A lysine on one of the target's helices lay amid the binding site, offering a long nonpolar stem to pack against and a charged tip for polar partners. The target was ribonuclease 3 from Synergistota, and the binder a helical minibinder of 68 residues. All structures and effects described here were computed, and none was measured by experiment.

Target sequence: MRSTEVKVGRSSRTRSRTEDNHSPEVLEKLLAYRFRDGQLLLEALTHASFSNENGLGYCNERLEFLGDAVLELCVSEILYKRFPEATEGELSARRASIVCEDTLSAWAIKVGIPSFLRLGRGLCMSGGREQPVLSADAAEAVFGAVFIDGGFEAARSVIEQFLLNFVELEAPVPRNPKADLQELMEKRGLGKPDYEVTEQVGPPHAPVFRVKVTSLGEILGTGNGRTIREAERKAAEKALEQLCRK

Starting binder sequence: MTIEEFLEKFRELVLEAESSSDFFDIYVELIYEDGEDFNEDEEEEELFKSLKEIYAEFKERLRRRKRR

In silico complex, binder last:
């Protein structure tokens, strides 16, 4: 059996096995960061609802607060250095597309964070593990925990790996196709776009969502994405292509 | 599985990666499949160091592919 604990700086580390073969310490390998104080990782994964039900003196909210700032700073620095010709507006737009619920929740889901969240019973029974905001909050809390445990350079290193996997930093400045589509449809008297998720496929740690966008019941486009928001953006792009050809 | 065997397997799988997202997907799946038992300090240090090296090699391969 795995989980023999010999690591320096970990106070009490045991395998937690609710689904066989996986414990939250696997996240350290995915972060490429080993916590000196493993309680920080546990705290980052602890929702206030669980803390309240169990009389704990901690939850991930303060770590999330800190992690949000750490994430903003690190991403800002990386973008500043990588794109010296970009305007402040372009840098801000790139940062906003990176530091957002969709990106953070997609990363958290990919690495398995939802299954490690400690949630109160009511929240768990109401589908809390499937709520993207809880996963995104935990991702920020994890970055905050790395900062507290290992300092700025450790947090920057972890966050840089996050960016390498989700944003393709050499990609064009993000466009806003949903806003563009809404504007075009209003000009043409087609009403507002209506988005609907039609399908979710793939493994739990890498789902693919399919979305359609309609006008007055007519399908204008479809799109796929790792998040509903990404799928909606792609559906809007297809709809724009269709409408512009007409 | 030893850390050396894990890293050799990872290097082979990432030859098929076409993006940084593919690279990370492969790493995540392999860690969950085979990599949870690297808990000694020296094993983790080697894993993290090798991850950086393998990623750098991957990025250079993509750059060469782009220039062609």

In the starting model, this lysine, K29, was surrounded by binder residues Y27, I31, E36, N39, E44, L47 and F48. The binder's second helix also lay against target L30, K110 and V111, while its third ran from target R34 to L164. Each mutant was compared with the parent, meaning the best design up to that point.

## Y55M and R63E

The Y55M/R63E mutant was predicted to bind the target more tightly than the parent. In the binder's third helix, Y55 had rested on target L164, whereas the methionine lay against F162, which binder L51 now reached as well. A flexible, nonpolar side chain may have fitted this hydrophobic patch more easily. Position 63 made no lasting contact before or after, although its contribution could not be excluded. Both changes were carried forward.

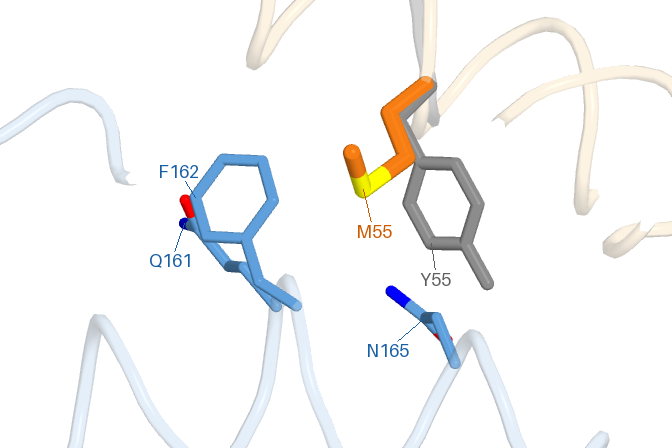
Y55M near target Q161, F162 and N165, with the old binder laid onto the new pose; the old side chain is gray, the new one orange and target residues blue. The close-ups each come from a single predicted structure, whose polar contacts are dashed; a bond that most other predictions lack is treated as absent in the text.

## S19L and K52G

Introduced into the parent, S19L and K52G severely impaired predicted binding. Binder S19, in a loop, had only grazed target E168, and K52 had grazed S157 and Q161, yet the mutant could not be placed reliably on the target. Such faint contacts did not explain the loss, though glycine may have destabilized the third helix. The parent was retained.

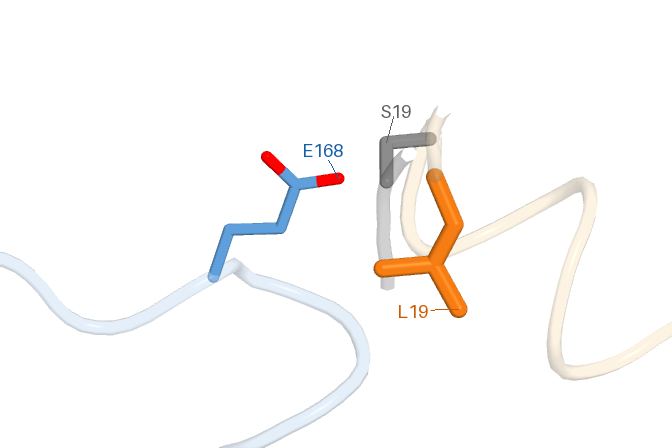
S19L near target E168, with the mutant laid onto the parent's pose.

## E29L, F48L and L51E

When the E29L/F48L/L51E mutant was set against the parent, its predicted binding was far inferior, and no dependable pose emerged. Binder E29 had scarcely reached target R17, but F48 had packed against target K29, A32 and Y33, and L51 against F162. Removing an aromatic ring while placing a charge at a nonpolar contact plausibly disrupted this face of the third helix. None of the changes was kept.

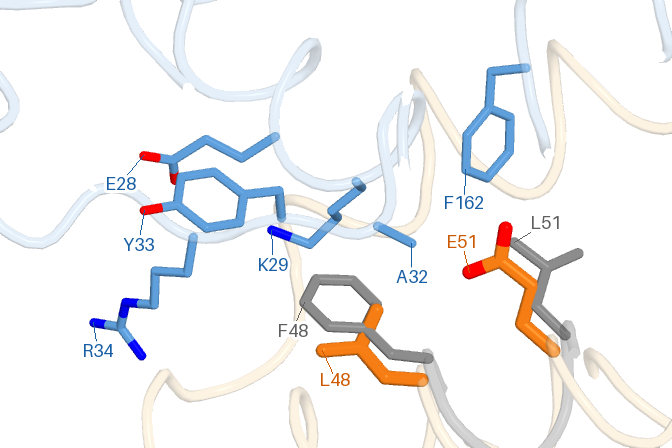
F48L and L51E near target E28, K29, A32, Y33, R34 and F162, with the mutant laid onto the parent's pose.

## F48V and M55H

The F48V/M55H mutant was expected to bind less tightly than the parent. In a shifted pose, the valine met target Q161 in place of K29, A32 and Y33, and the histidine met N165 in place of F162. Binder L47 also left target K29. Valine was probably too short to stand in for the ring, and histidine perhaps too polar for its patch. The mutant was discarded.

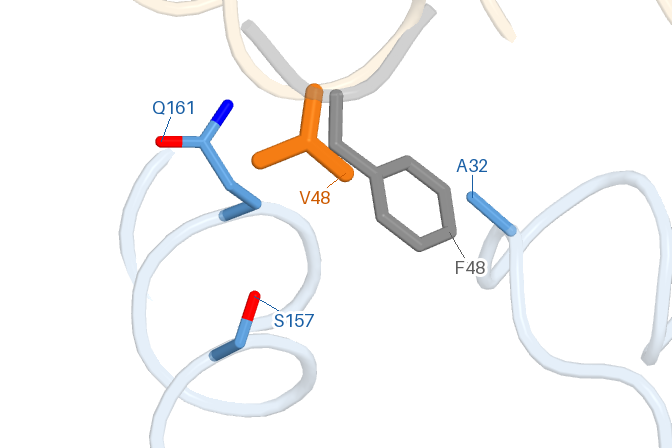
F48V near target A32, S157 and Q161, with the old binder laid onto the new pose.

## N39Y and F48W

Together, N39Y and F48W greatly weakened modelled binding. Binder loop residue N39 had hydrogen-bonded to target K29, but the tyrosine found no stable partner. The tryptophan kept only A32 of the phenylalanine's target contacts, the pose moved, and binder L47 lost K29. Both changes thus loosened the enclosure of the lysine, suggesting that added bulk was no substitute for fit. The parent stood.

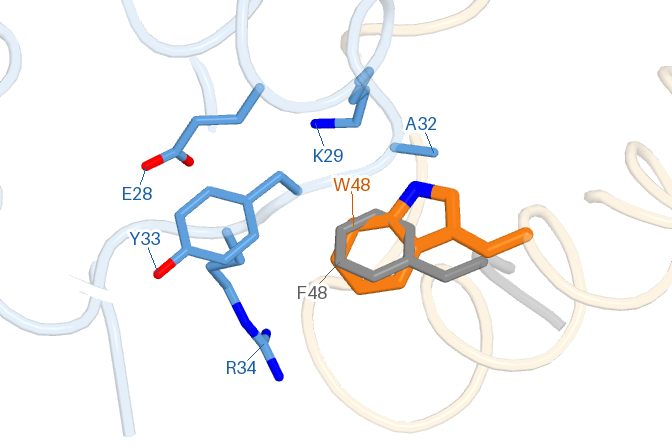
F48W near target E28, K29, A32, Y33 and R34.

## L7I and E29D

Compared with the parent, the L7I/E29D mutant was essentially indistinguishable in predicted binding. Position 7, in the binder's first helix, stayed clear of the target. Shortening binder E29 removed only a marginal contact with target R17, while binder Y32 picked up target T18. These conservative changes seemed too peripheral to matter and were not adopted.

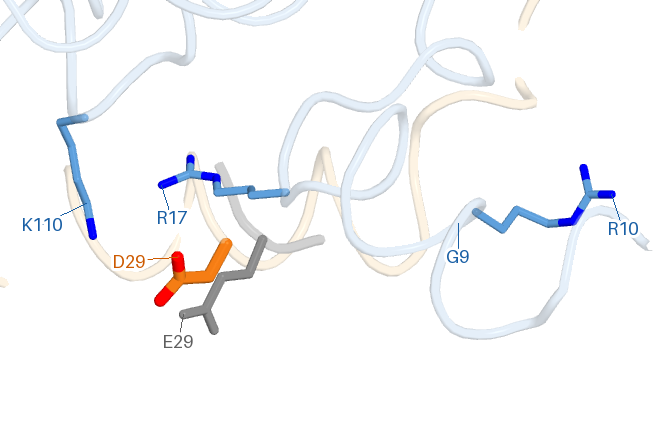
E29D near target G9, R10, R17 and K110.

## M1E and G35N

The M1E/G35N mutant was predicted to bind much less tightly than the parent. Binder position 1 had no lasting contact in either form, and the asparagine lost the light touch of G35 on target K29. The pose shifted, and binder E36 lost its hydrogen bond to target H22 and its packing on H22 and V26. Glycine at the end of the second helix may have allowed the turn that positioned E36. Neither change was kept.

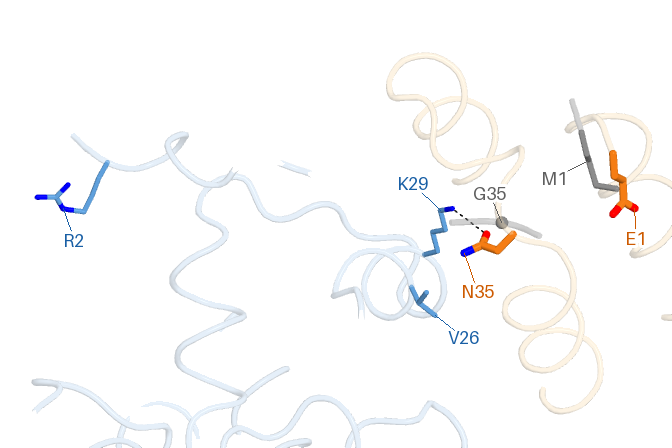
G35N and M1E, shown with target R2, V26 and K29.

## L30V and D34T

Placed in the parent, L30V and D34T sharply reduced computed binding. Neither of these second-helix positions engaged the target before or after, so direct contacts offered no explanation. The binder nevertheless moved, its F24 and L51 leaving target F162 as Y27 arrived there. Valine and threonine branch close to the backbone and tend to disfavor helices, which may have altered the scaffold. The mutant was set aside.

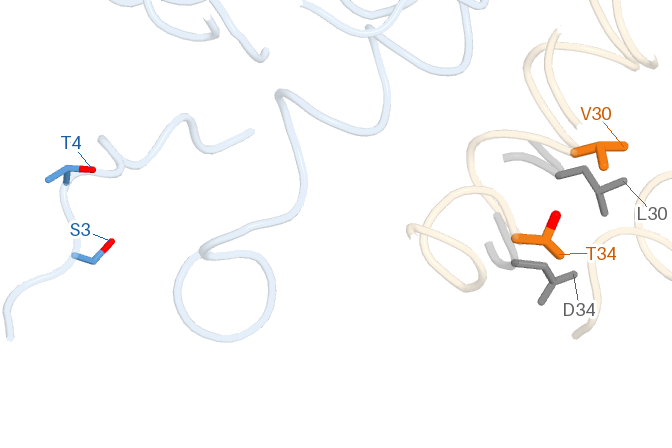
D34T and L30V near target S3 and T4.

## S20G and K66R

Measured against the parent in the calculations, the S20G/K66R mutant was superior in predicted binding. Binder S20 had packed on target E168 and hydrogen-bonded to it through the backbone, whereas the glycine only brushed L164 and N165. Position 66 remained free of the target. The pose shifted, bringing binder F23 and M55 onto target L164 while F24 and L51 left F162, and F24 also left F166. Removing the side chain at the start of the second helix may have permitted this reseating. The mutant became the parent.

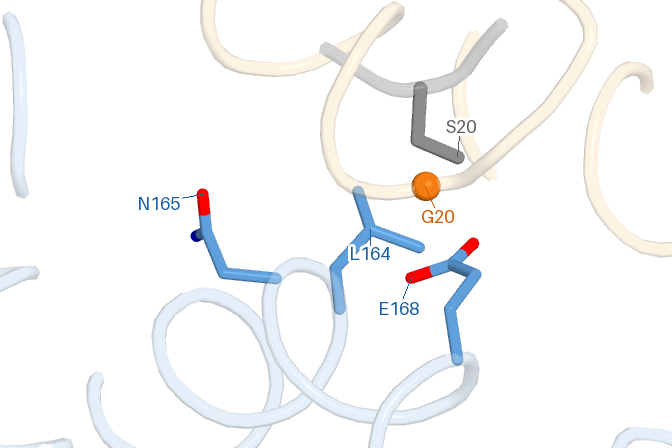
S20G near target L164, N165 and E168.

## D41W, F48H and R66V

The D41W/F48H/R66V mutant was expected to bind far more weakly than the parent. The tryptophan gave up the salt bridge from binder D41 to target R34 and found no replacement. The histidine kept target A32 and hydrogen-bonded to the K29 backbone, but no longer packed on K29 or Y33. Position 66 stayed out of contact. With the pose displaced, binder E36 also lost target H22. The new hydrogen bond apparently could not offset these losses, and the parent was retained.

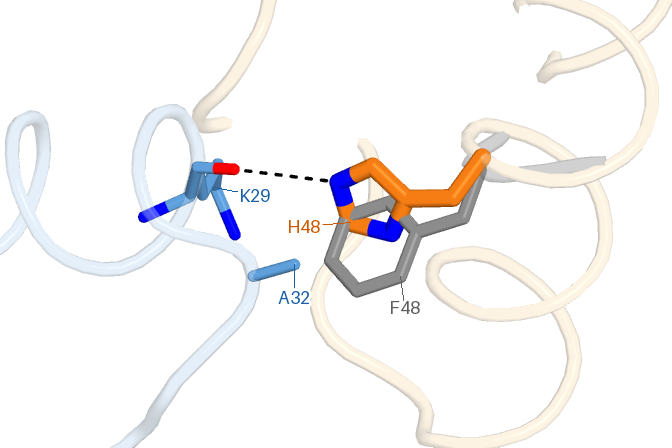
F48H near target K29 and A32, with the old binder laid onto the new pose.

## Y32A, E44K and R66G

Combined in the parent, Y32A, E44K and R66G greatly impaired predicted binding. Binder Y32 had packed against target H22, V26, L30 and V111 and hydrogen-bonded to the V111 backbone; alanine did none of this. Reversing the charge at position 44 gave a salt bridge to target E25 but replaced the one to R34 with a like-charge encounter. G66 merely skimmed target P172 and V173. Losing either the ring or the acid could have been costly, and all three changes were dropped.

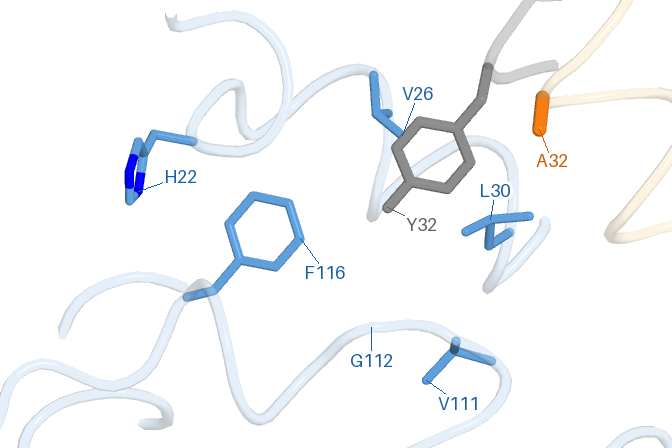
Y32A near target H22, V26, L30, V111, G112 and F116.

## V14A, D25S and L51Y

Set beside the parent, the V14A/D25S/L51Y mutant showed superior predicted binding. Binder L51 had hardly reached target A32 and Q161, whereas the larger tyrosine packed against both, and neighboring F48 extended to target E28 and R34. S25 exchanged a salt bridge to target K110 for a hydrogen bond, and the backbone of binder S21 also bonded to K110. Position 14 lay outside the interface. Filling the gap at 51 was a plausible source of the gain, though it was not isolated. All three changes passed into the parent.

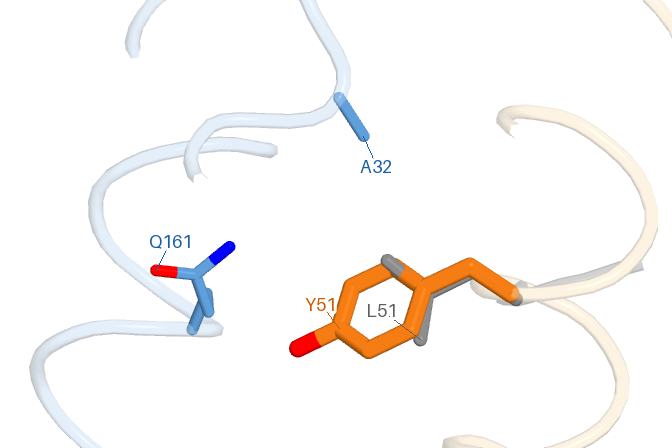
L51Y near target A32 and Q161.

## E29D and F48A

The E29D/F48A mutant was predicted to bind much less tightly than the parent. Binder F48 had spanned target E28, K29, A32, Y33 and R34, but alanine reached only A32. Binder S21 also lost target K110, and F23 lost L164. Since position 29 made no contact and E29D had been tolerated alongside L7I, removal of the ring was the likelier cause. The parent was unchanged.

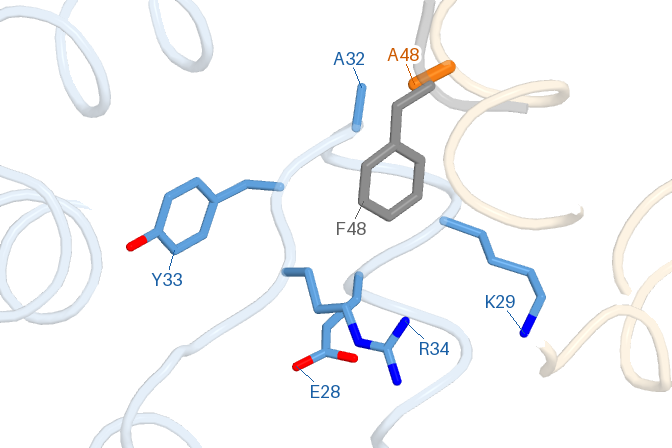
F48A near target E28, K29, A32, Y33 and R34.

## Y32H and E44D

Swapped into the parent, Y32H and E44D severely weakened modelled binding. The histidine only grazed target V26 and L30 and lacked the tyrosine's hydrogen bond to the V111 backbone. The aspartate formed salt bridges with target K29 and R34 but no longer packed on R34. The pose shifted, and binder E36 left target H22 and V26. As with alanine, position 32 seemed to need more reach than it was given. The mutant was not pursued.

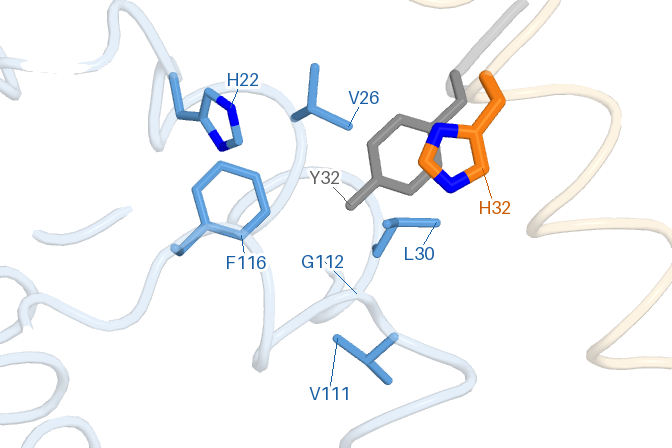
Y32H near target H22, V26, L30, V111, G112 and F116.

## F48Y and E63D

Relative to the parent, the F48Y/E63D mutant was far inferior in predicted binding. The tyrosine kept target K29, A32 and Y33 but lost E28 and R34. Binder E63 had by now formed a salt bridge with target R82, whereas the shorter aspartate lay near the like-charged E170. The pose moved, and binder F58 left target L164. Either the added hydroxyl or the misplaced acid might have been responsible, and neither was kept.

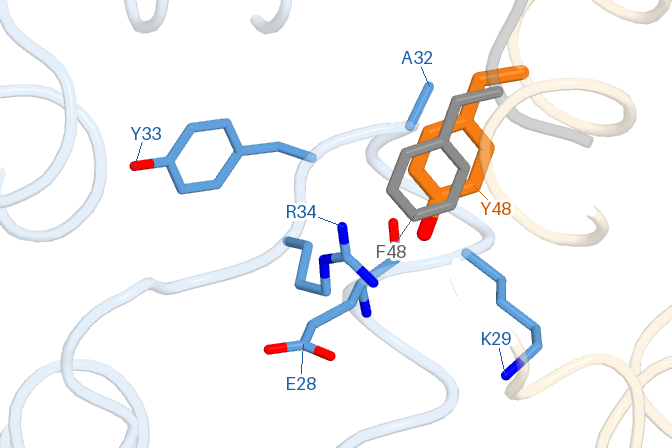
F48Y near target E28, K29, A32, Y33 and R34.

## F38Y and Y51E

The F38Y/Y51E mutant was expected to bind far less tightly than the parent and yielded no credible pose. Binder F38, in the loop, had only brushed target K29, while Y51 had packed on A32 and Q161. Both mutants with glutamate at 51 lacked a reliable pose, suggesting that a charge was poorly accommodated there, although each carried other changes. The parent was retained.

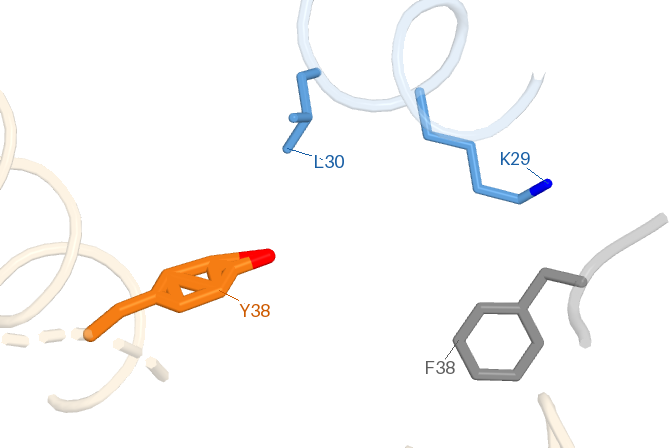
F38Y near target K29 and L30, with the mutant laid onto the parent's pose.

## G20N, E44Q and E63K

Introduced together, G20N, E44Q and E63K impaired predicted binding. The asparagine packed on target N165 and E168 and hydrogen-bonded to E168 and the V167 backbone, but binder S21 lost target K110 and F23 lost L164. Q44 still packed on target R34 without the salt bridge, and K63 forfeited the bridge to R82. The new polar contacts apparently did not repay these losses, and the mutant was discarded.

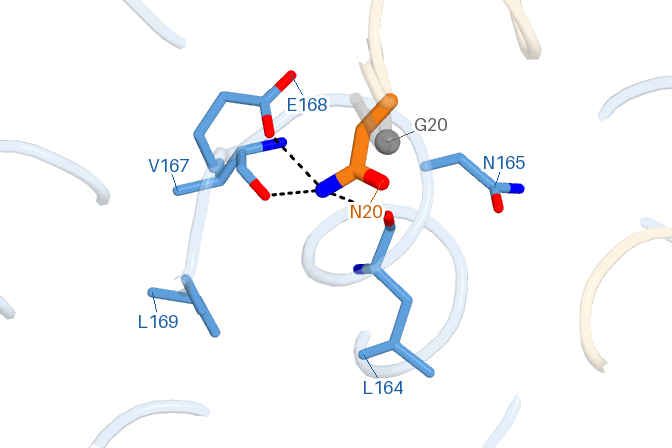
G20N near target L164, N165, V167, E168 and L169.

## The resulting design

The best design was the V14A/D25S/L51Y mutant, which also inherited S20G, Y55M, R63E and K66R. It was predicted to bind far better than the starting binder, with a confidently modelled interface.

Final binder sequence: MTIEEFLEKFRELALEAESGSDFFSIYVELIYEDGEDFNEDEEEEELFKSYKEIMAEFKERLERRRRR

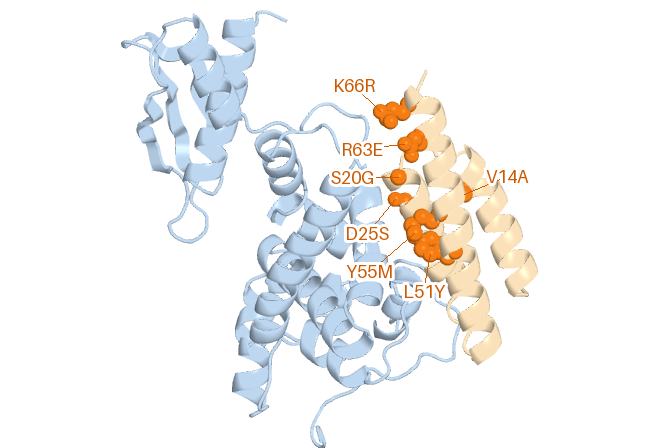
The whole final complex, with the target pale blue, the binder pale orange and side chains that differ from the start shown as orange spheres.

The predictions favored a binder that enclosed target K29 and the adjoining L30, using nonpolar packing from Y27, V28, I31 and L47 and hydrogen bonds from Y27 and N39. Aromatic side chains appeared to anchor this arrangement: tyrosine at binder position 32, reaching target H22, V26 and the V111 backbone; phenylalanine at 48, lying across target K29, A32 and Y33; and tyrosine at 51, bridging target A32 and Q161. Every mutant that replaced binder Y32 or F48 fared worse, though always with accompanying changes.

Around this core, the models favored hydrophobic side chains at binder positions 23, 55 and 58 against target L164, with F24 against V111 and glycine at 20. At the rim they favored serines at 21 and 25 toward target K110, and acids at 36 toward H22, at 41 and 44 toward R34, and at 63 toward R82. They argued against a charge at binder position 51, smaller side chains at 32, any tested substitute at 48 and the loss of the rim salt bridges to R34 and R82. More tentatively, they disfavored replacing binder G35 or introducing helix-weakening residues, even where these scarcely met the target.